Side-chain changes in a nanobody designed against an Actinidia proteinase inhibitor

The target was a wound-induced proteinase inhibitor 1-like protein from Actinidia, or possibly one domain of it: MEAVKNFGCLPCDCSGNSCGKDPSFQGIKLEWPELVGAKQSYATAVIEKENPLVTVIPLPEGAVGLTDLCCNRVYLFVTKLGGVVIQVPRVG

The starting binder was a 112-residue nanobody (VHH): EVQLVESGGGLVQAGGSLRLSCVASGINIGNDAMAWYRQPPGNERDWVATIVKAFTVYADSVKGRFTVSRDNAKNTLYLQMNSLEPEDTATYYCWDDDSEIWGQGTLVTVSS

Computed backbone of the complex, before any changes:
């Protein structure tokens, strides 16, 4: 099934560590508080390595992500594209 | 040599549509994080939209009117602009985040 390019979002009803009670997220890293202040490229690499199921989407300061929740998405808010991380990255 | 070349800009009346192209050479844009920016006359570059794989996110000012897509066979990123307003007048740039390069820009002028 080649669904990835046609769907984007895999909906879920939790984000970050709020998913810790759900058995389907056992052992899966869902947020990265240690990455605040890291260079965007480094943070992207760490996130993709530690949770290979997600797509990291860098957004500049002031941008607003979509209001849905996606289990295969991490918004990475940065000072500017190519800059440094300004918020804790979270699955959602 | 890595290059991004934007095209498709021009003069259009308010309410009209344009499709911009950003053709990449020297790299495969594949699933790269890419973005469109625009620079209105006398102002700084403003973020317009980001695409990563199948995910797209838009600035509030263009949401619902602009659509980003990419054609990997043509190594090209597109920006479809509908319902254009005079405030959309700007030079539009594409950005490839993975290679950290800008295109040279294409001018869009929306007249009332």
């Amino acid at each position: 099934m080649e669904a990835v390019k046609n769907f984007g979002c895999l909906p879920c009803d939790c984000s970050g560590n709020s998913c810790g009670k759900d058995p389907s997220f056992q052992g899966i890293k869902l947020e990265w508080p240690e990455l605040v202040g890291a260079k965007q490229s480094y943070a992207t690499a760490v996130i993709e390595k530690e949770n290979p199921l997600v797509t990291v989407i860098p957004l500049p300061e002031g941008a607003v992500g979509l209001t849905d929740l996606c289990c295969n998405r991490v918004y990475l808010f940065v000072t500017k594209l190519g800059g440094v991380v300004i918020q804790v990255p979270r699955v959602g | 040599e890595v290059q991004l070349v934007e095209s498709g800009g021009g003069l259009v009346q308010a309410g009209g549509s344009l499709r911009l192209s950003c053709v990449a050479s020297g790299i495969n844009i594949g699933n790269d994080a890419m973005a469109w920016y625009r620079q209105p006359p006398g102002n700084e570059r403003d973020w317009v939209a980001t695409i990563v794989k199948a995910f797209t996110v838009y600035a509030d000012s263009v949401k619902g009117r602009f659509t980003v897509s990419r054609d990997n066979a043509k190594n090209t990123l597109y920006l479809q602009m509908n319902s254009l307003e005079p405030e959309d007048t700007a030079t539009y740039y594409c950005w490839d985040d993975d290679s950290e390069i800008w295109g040279q820009g294409t001018l869009v002028t929306v007249s009332s």

The site on the target centered on a strand running from Thr55 to Pro60, with Arg73, Tyr75 and Val78 also in strands. Around these lay helical residues (Phe7, Gln40, Ser41) and loop residues, including Gly8, Cys9, Lys39, Ala63 to Leu66 and Asn72. Both chains are numbered sequentially, without an antibody numbering scheme.

All structures and binding effects were computed rather than measured, and they may be mistaken. Each design was made from the running best, initially the starting binder, and compared with it.

Design 1. F55Q replaced the binder's Phe55, a CDR2 residue that lay against Gly8, Cys9, Thr55, Ile57, Asn72 and Arg73 of the target. Per the model, the change probably impaired recognition severely, and it was discarded. No reliable binding arrangement emerged. Glutamine is flexible and polar, and presumably could not replace a flat ring spread across this patch.

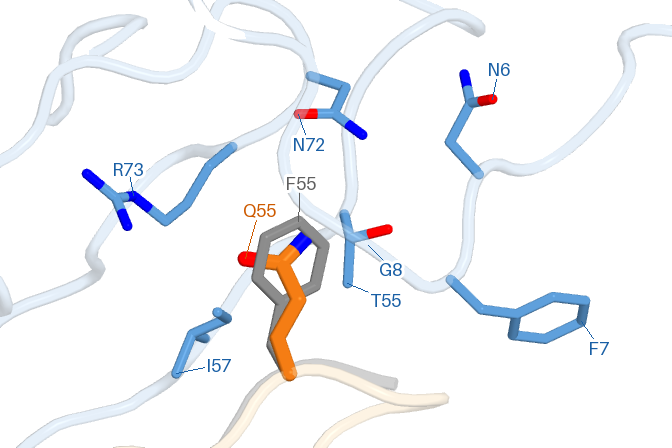
F55Q, with the old side chain in gray, the new one in orange and target residues, including Gly8, Thr55, Ile57 and Arg73, in blue. Dashes in these pictures mark polar contacts in a single prediction; only those that persist from model to model count as bonds in the text.

Design 2. F55T put a short, branched side chain with a hydroxyl in place of the same ring. With this change, the binder was expected to bind worse, so Phe55 stayed. The complex could not be modeled with confidence. Threonine probably reached too little of the surface that phenylalanine had covered.

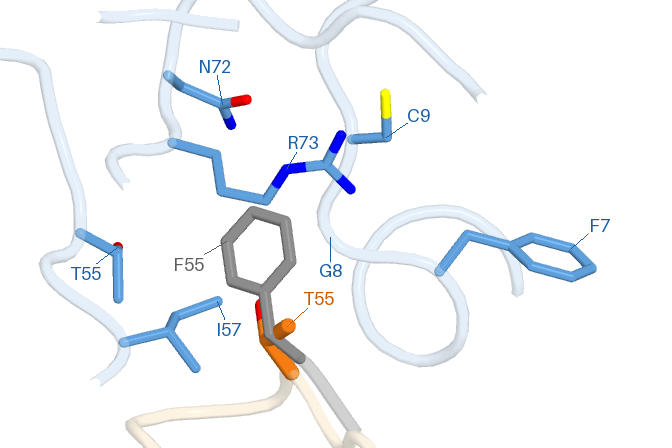
F55T beside the target's Gly8, Cys9, Thr55, Ile57 and Arg73.

Design 3. F55N exchanged that ring for a small amide. Predicted binding suffered, and the change was dropped. The binder's placement was uncertain. An amide is planar, but it likely offered too little nonpolar area to the target's Ile57 and its neighbors.

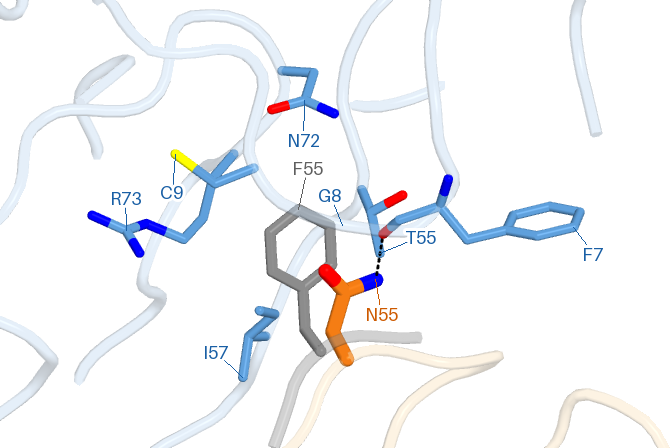
F55N with the target's Thr55, Ile57, Asn72 and Arg73.

Design 4. F55D introduced a negative charge where Phe55 had touched the target's Arg73. Modeling suggested that the binder lost much of its affinity, and the starting binder remained the running best. No dependable pose was found. Any attraction to the arginine apparently failed to repay the lost packing and the cost of stripping water from a carboxylate.

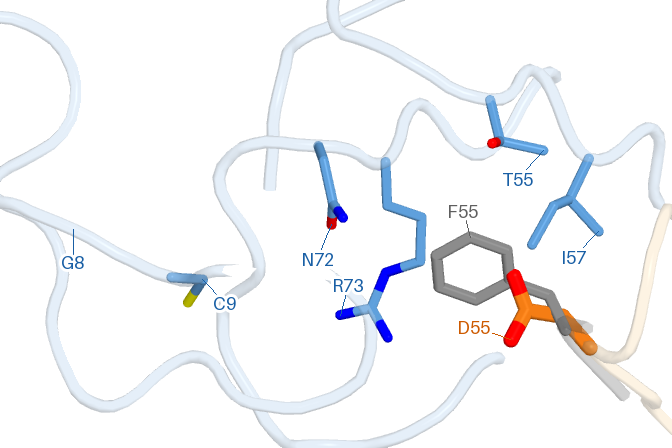
F55D near the target's Cys9, Ile57, Asn72 and Arg73.

Design 5. D97W altered CDR3, where the binder's Asp97 had formed a hydrogen bond with the target's Gln40. Per the model, the change probably enhanced recognition, and this design became the running best. Trp97 rested against Gln40, Pro58 and Val78 of the target. Elsewhere, the binder's Thr50 gained a hydrogen bond to the target's Pro58 backbone, while its Lys53 lost contact with the target's Thr55. Covering nonpolar proline and valine surface with an indole was probably worth more than the original polar contact.

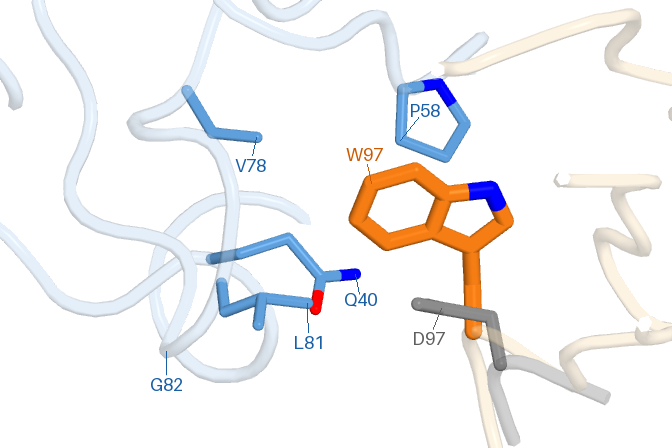
D97W with the target's Gln40, Pro58 and Val78.

Design 6. A33V enlarged the binder's Ala33, a CDR1 residue that touched the target's Pro58. With valine there, the binder was expected to bind far worse, and alanine was kept. The model gave no trustworthy complex. Two extra methyl groups may have crowded a spot where alanine already met the proline ring.

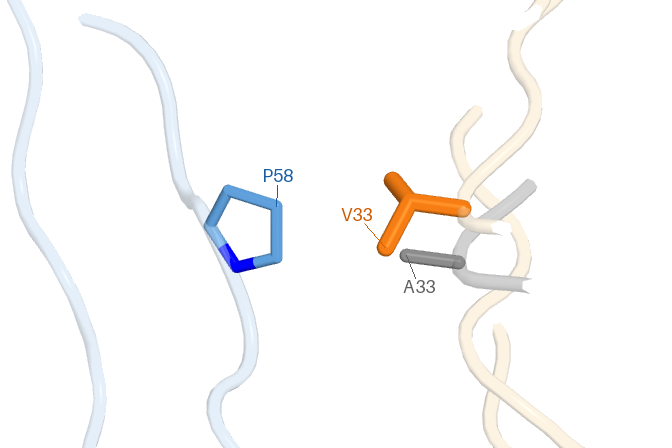
A33V next to the target's Pro58.

Design 7. T50I replaced the binder's Thr50, the CDR2 residue hydrogen-bonded to the backbone of the target's Pro58. Predicted binding suffered greatly, and the change was rejected. The binder could not be placed reliably. Isoleucine keeps threonine's branching but is larger and has no hydroxyl, so it may have both crowded the target strand and left a backbone group without a partner.

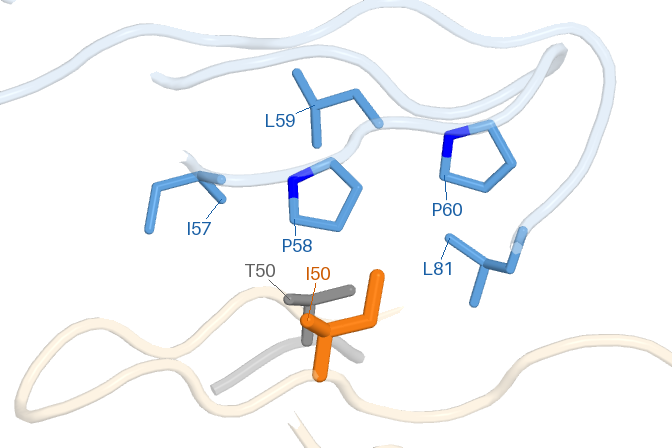
T50I alongside the target's Ile57, Pro58, Leu59 and Pro60.

Design 8. T50S+V52T+F55V changed three CDR2 residues. The binder's Thr50 had bonded to the target's Pro58 backbone, its Val52 had touched the target's Thr55 and Ile57, and its Phe55 had covered the patch from Gly8 to Arg73. Modeling suggested a large loss of affinity, and none of the changes was kept. No convincing pose resulted. Losing the ring was a plausible cause, given designs 1 to 4, but the three effects could not be separated.

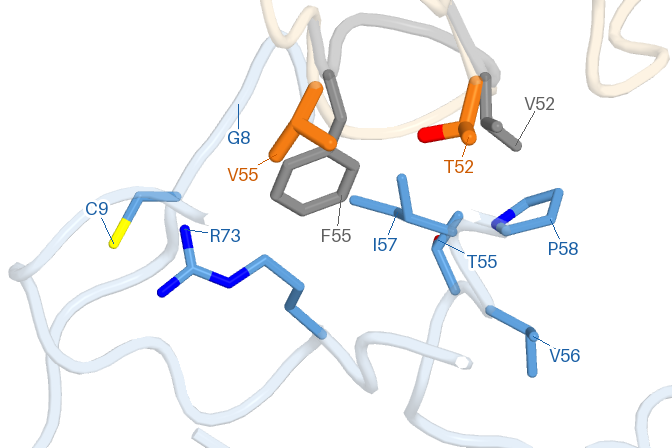
F55V and V52T, with the variant overlaid on the earlier design's pose, near the target's Thr55, Ile57, Pro58 and Arg73.

Design 9. V52A shortened the binder's Val52, which had contacted the target's Thr55 and Ile57. Per the model, this probably enhanced recognition, and it was carried forward alongside D97W. Ala52 touched only Ile57, but other contacts appeared. The binder's Thr50 now packed against the target's Pro58, its Lys53 returned to the target's Thr55, and its Glu100 formed a salt bridge with the target's Lys39. Removing bulk may have let the binder settle more closely onto the site.

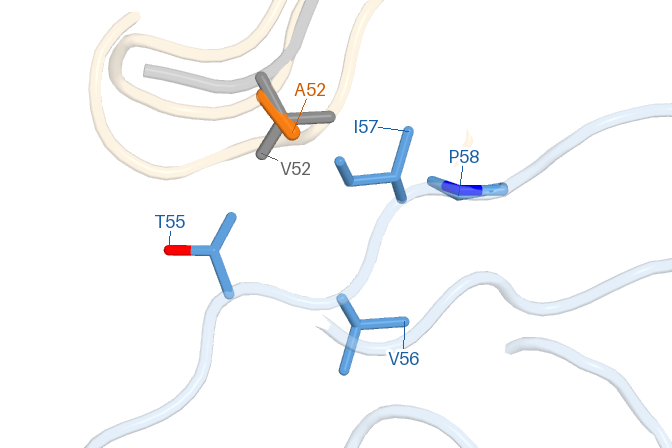
V52A beside the target strand from Thr55 to Pro58.

Design 10. F55L+T56I+V57T altered three consecutive CDR2 residues. In the running best, Phe55 lay against the target's Gly8, Cys9, Thr55, Ile57 and Arg73, Thr56 grazed the target's Leu66, and Val57 met the target's Leu59. With these changes, the binder was expected to bind much worse, and all were discarded. The pose was left in doubt. Leucine may have been a poor substitute for a flat ring, and threonine brought a hydroxyl to a nonpolar contact, but no single change could be blamed.

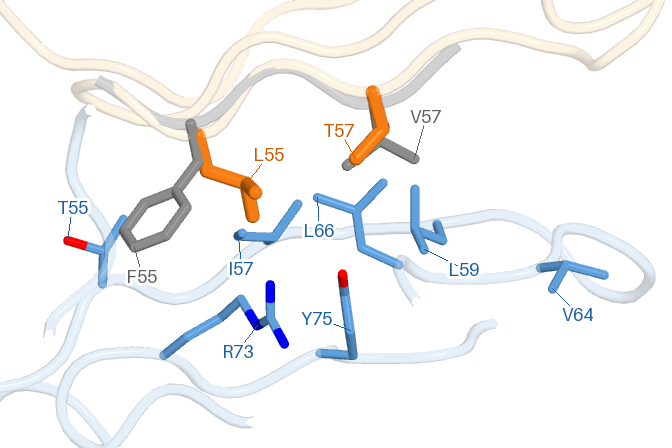
F55L and V57T, with the variant superimposed on the earlier design's pose, near the target's Ile57, Leu59, Leu66 and Arg73.

Design 11. T50K placed a long, positively charged side chain where the binder's Thr50 both packed against the target's Pro58 and bonded to its backbone. Predicted binding suffered heavily, so threonine remained. No credible complex was obtained. Lysine can donate hydrogen bonds, but like isoleucine it was probably too large and could not reproduce the short reach of the hydroxyl.

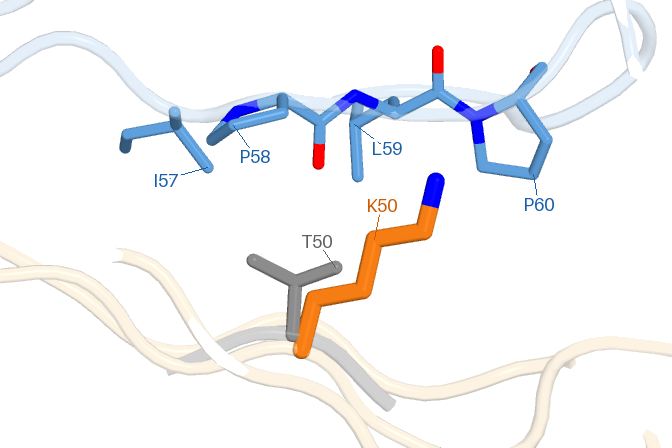
T50K, with the variant set onto the earlier design's pose, beside the target's Ile57 to Pro60.

Design 12. E100D removed one methylene from the binder's Glu100, the CDR3 residue paired with the target's Lys39. Modeling suggested that affinity fell sharply, and glutamate was retained. Asp100 made no salt bridge and only brushed the target's Gln40, and a contact gained between the binder's Trp97 and Gln40 did not compensate. The charge was the same, so the shorter reach was the likely problem.

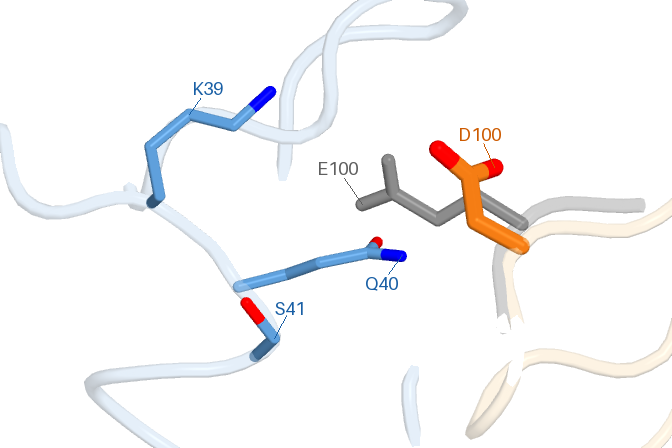
E100D with the target's Lys39, Gln40 and Ser41.

Design 13. F55W+T56A+D98Q combined two CDR2 changes with one in CDR3. The binder's Phe55 had covered the target's Gly8, Cys9, Thr55, Ile57 and Arg73, while its Thr56 and Asp98 had only grazed the target's Leu66 and Ser41, respectively. Per the model, the combination probably enhanced recognition, and it became the running best. Trp55 kept the earlier contacts and added the target's Leu66 and Asn72, and the binder's Val57 also reached Leu66. Ala56 and Gln98 remained marginal to the interface. The broader ring offered a plausible explanation, although no change was tested alone.

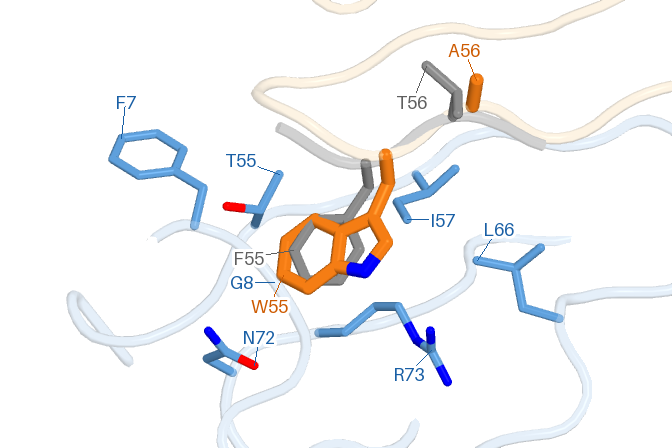
F55W and T56A near the target's Gly8, Ile57, Leu66, Asn72 and Arg73.

Design 14. E100Y replaced the binder's Glu100, which by then formed both a salt bridge with the target's Lys39 and a hydrogen bond with its Gln40. With tyrosine there, the binder was expected to bind far worse, and the change was not kept. The model settled on no reliable arrangement. A bulky, neutral ring presumably could not stand in for a carboxylate serving two polar partners.

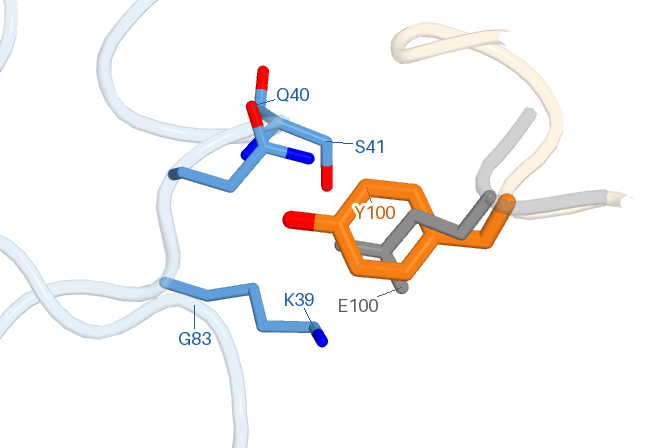
E100Y, with the variant overlaid on the earlier design's pose, near the target's Lys39, Gln40 and Ser41.

Design 15. E100D was tried again, now in a binder whose Glu100 engaged both Lys39 and Gln40 of the target. Predicted binding suffered greatly, and Glu100 stayed. This time Asp100 held the salt bridge, but the hydrogen bond to Gln40 disappeared, as did the contact between the binder's Val57 and the target's Leu66. Together with design 12, this suggested that the shorter acid could not meet its partners without a cost elsewhere.

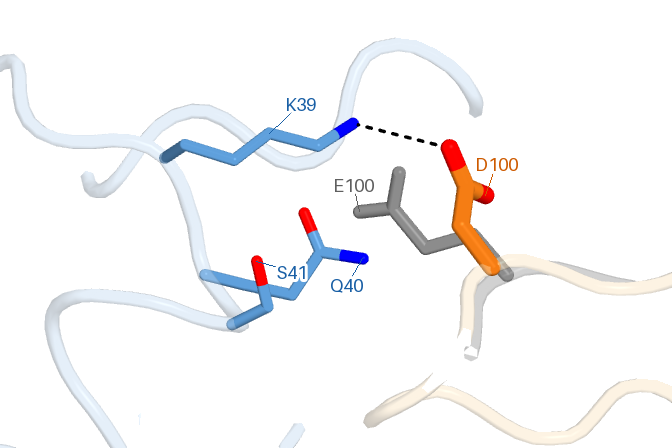
E100D in the later binder, beside the target's Lys39, Gln40 and Ser41.

Design 16. A56S added a hydroxyl to the binder's Ala56, which had only lightly touched the target's Leu66. Modeling suggested a large loss of affinity, and the change was discarded. Ser56 made no consistent contact with the target, and the pose shifted. The binder's Thr50 stopped packing against the target's Pro58, and its Glu100 lost the salt bridge to Lys39. The slight local contact did not explain so large an effect.

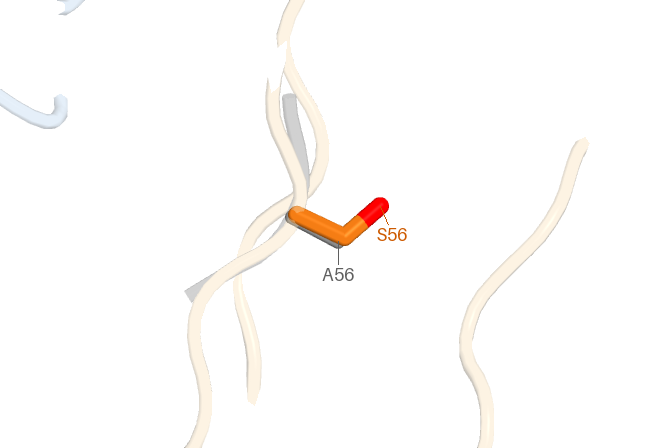
A56S, with the old binder superimposed on the new pose and no target residue near enough to be drawn.

The best design overall was design 13, which carried V52A+F55W+T56A+D97W+D98Q. Its predicted binding was far better than that of the starting binder, and its interface was modeled with confidence.

Its sequence was: EVQLVESGGGLVQAGGSLRLSCVASGINIGNDAMAWYRQPPGNERDWVATIAKAWAVYADSVKGRFTVSRDNAKNTLYLQMNSLEPEDTATYYCWDWQSEIWGQGTLVTVSS

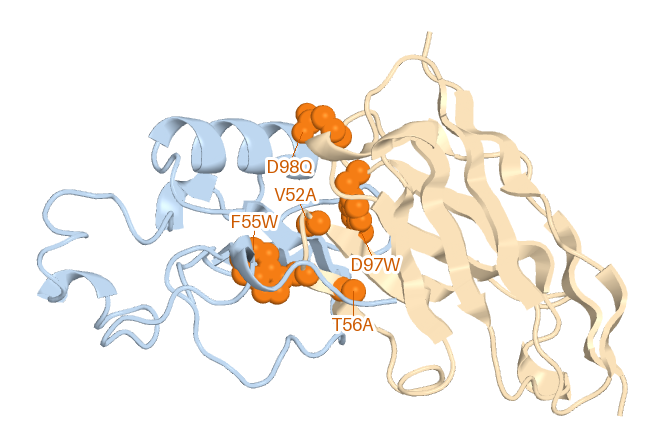
The whole final complex, with the target in pale blue, the binder in pale orange and side chains that differ from the start as orange spheres.

The predictions favored two large aromatic side chains on the binder. Trp55 covered the target patch of Gly8, Cys9, Thr55, Ile57, Leu66, Asn72 and Arg73. Trp97 lay against the target's Gln40, Pro58 and Val78, and its backbone formed a hydrogen bond with Gln40.

Along the target's central strand, the predictions favored small binder residues: Ala33 against Pro58, Ala52 against Ile57, and Thr50 bonded to the Pro58 backbone. At the target's Lys39 and Gln40, they favored an acid with the full length of Glu100. Supporting contacts, none tested in isolation, came from the binder's Trp47 (on the target's Leu59, Pro60 and Ala63), Val57 (on Leu59 and Leu66), Lys53 (on Thr55) and Ala54 (on Phe7).

The predictions disfavored non-aromatic residues at binder position 55, added bulk at 33, 50 or 52, and aspartate or tyrosine at 100. They also disfavored serine at 56, a reminder that a residue with little direct contact can still alter the modeled pose.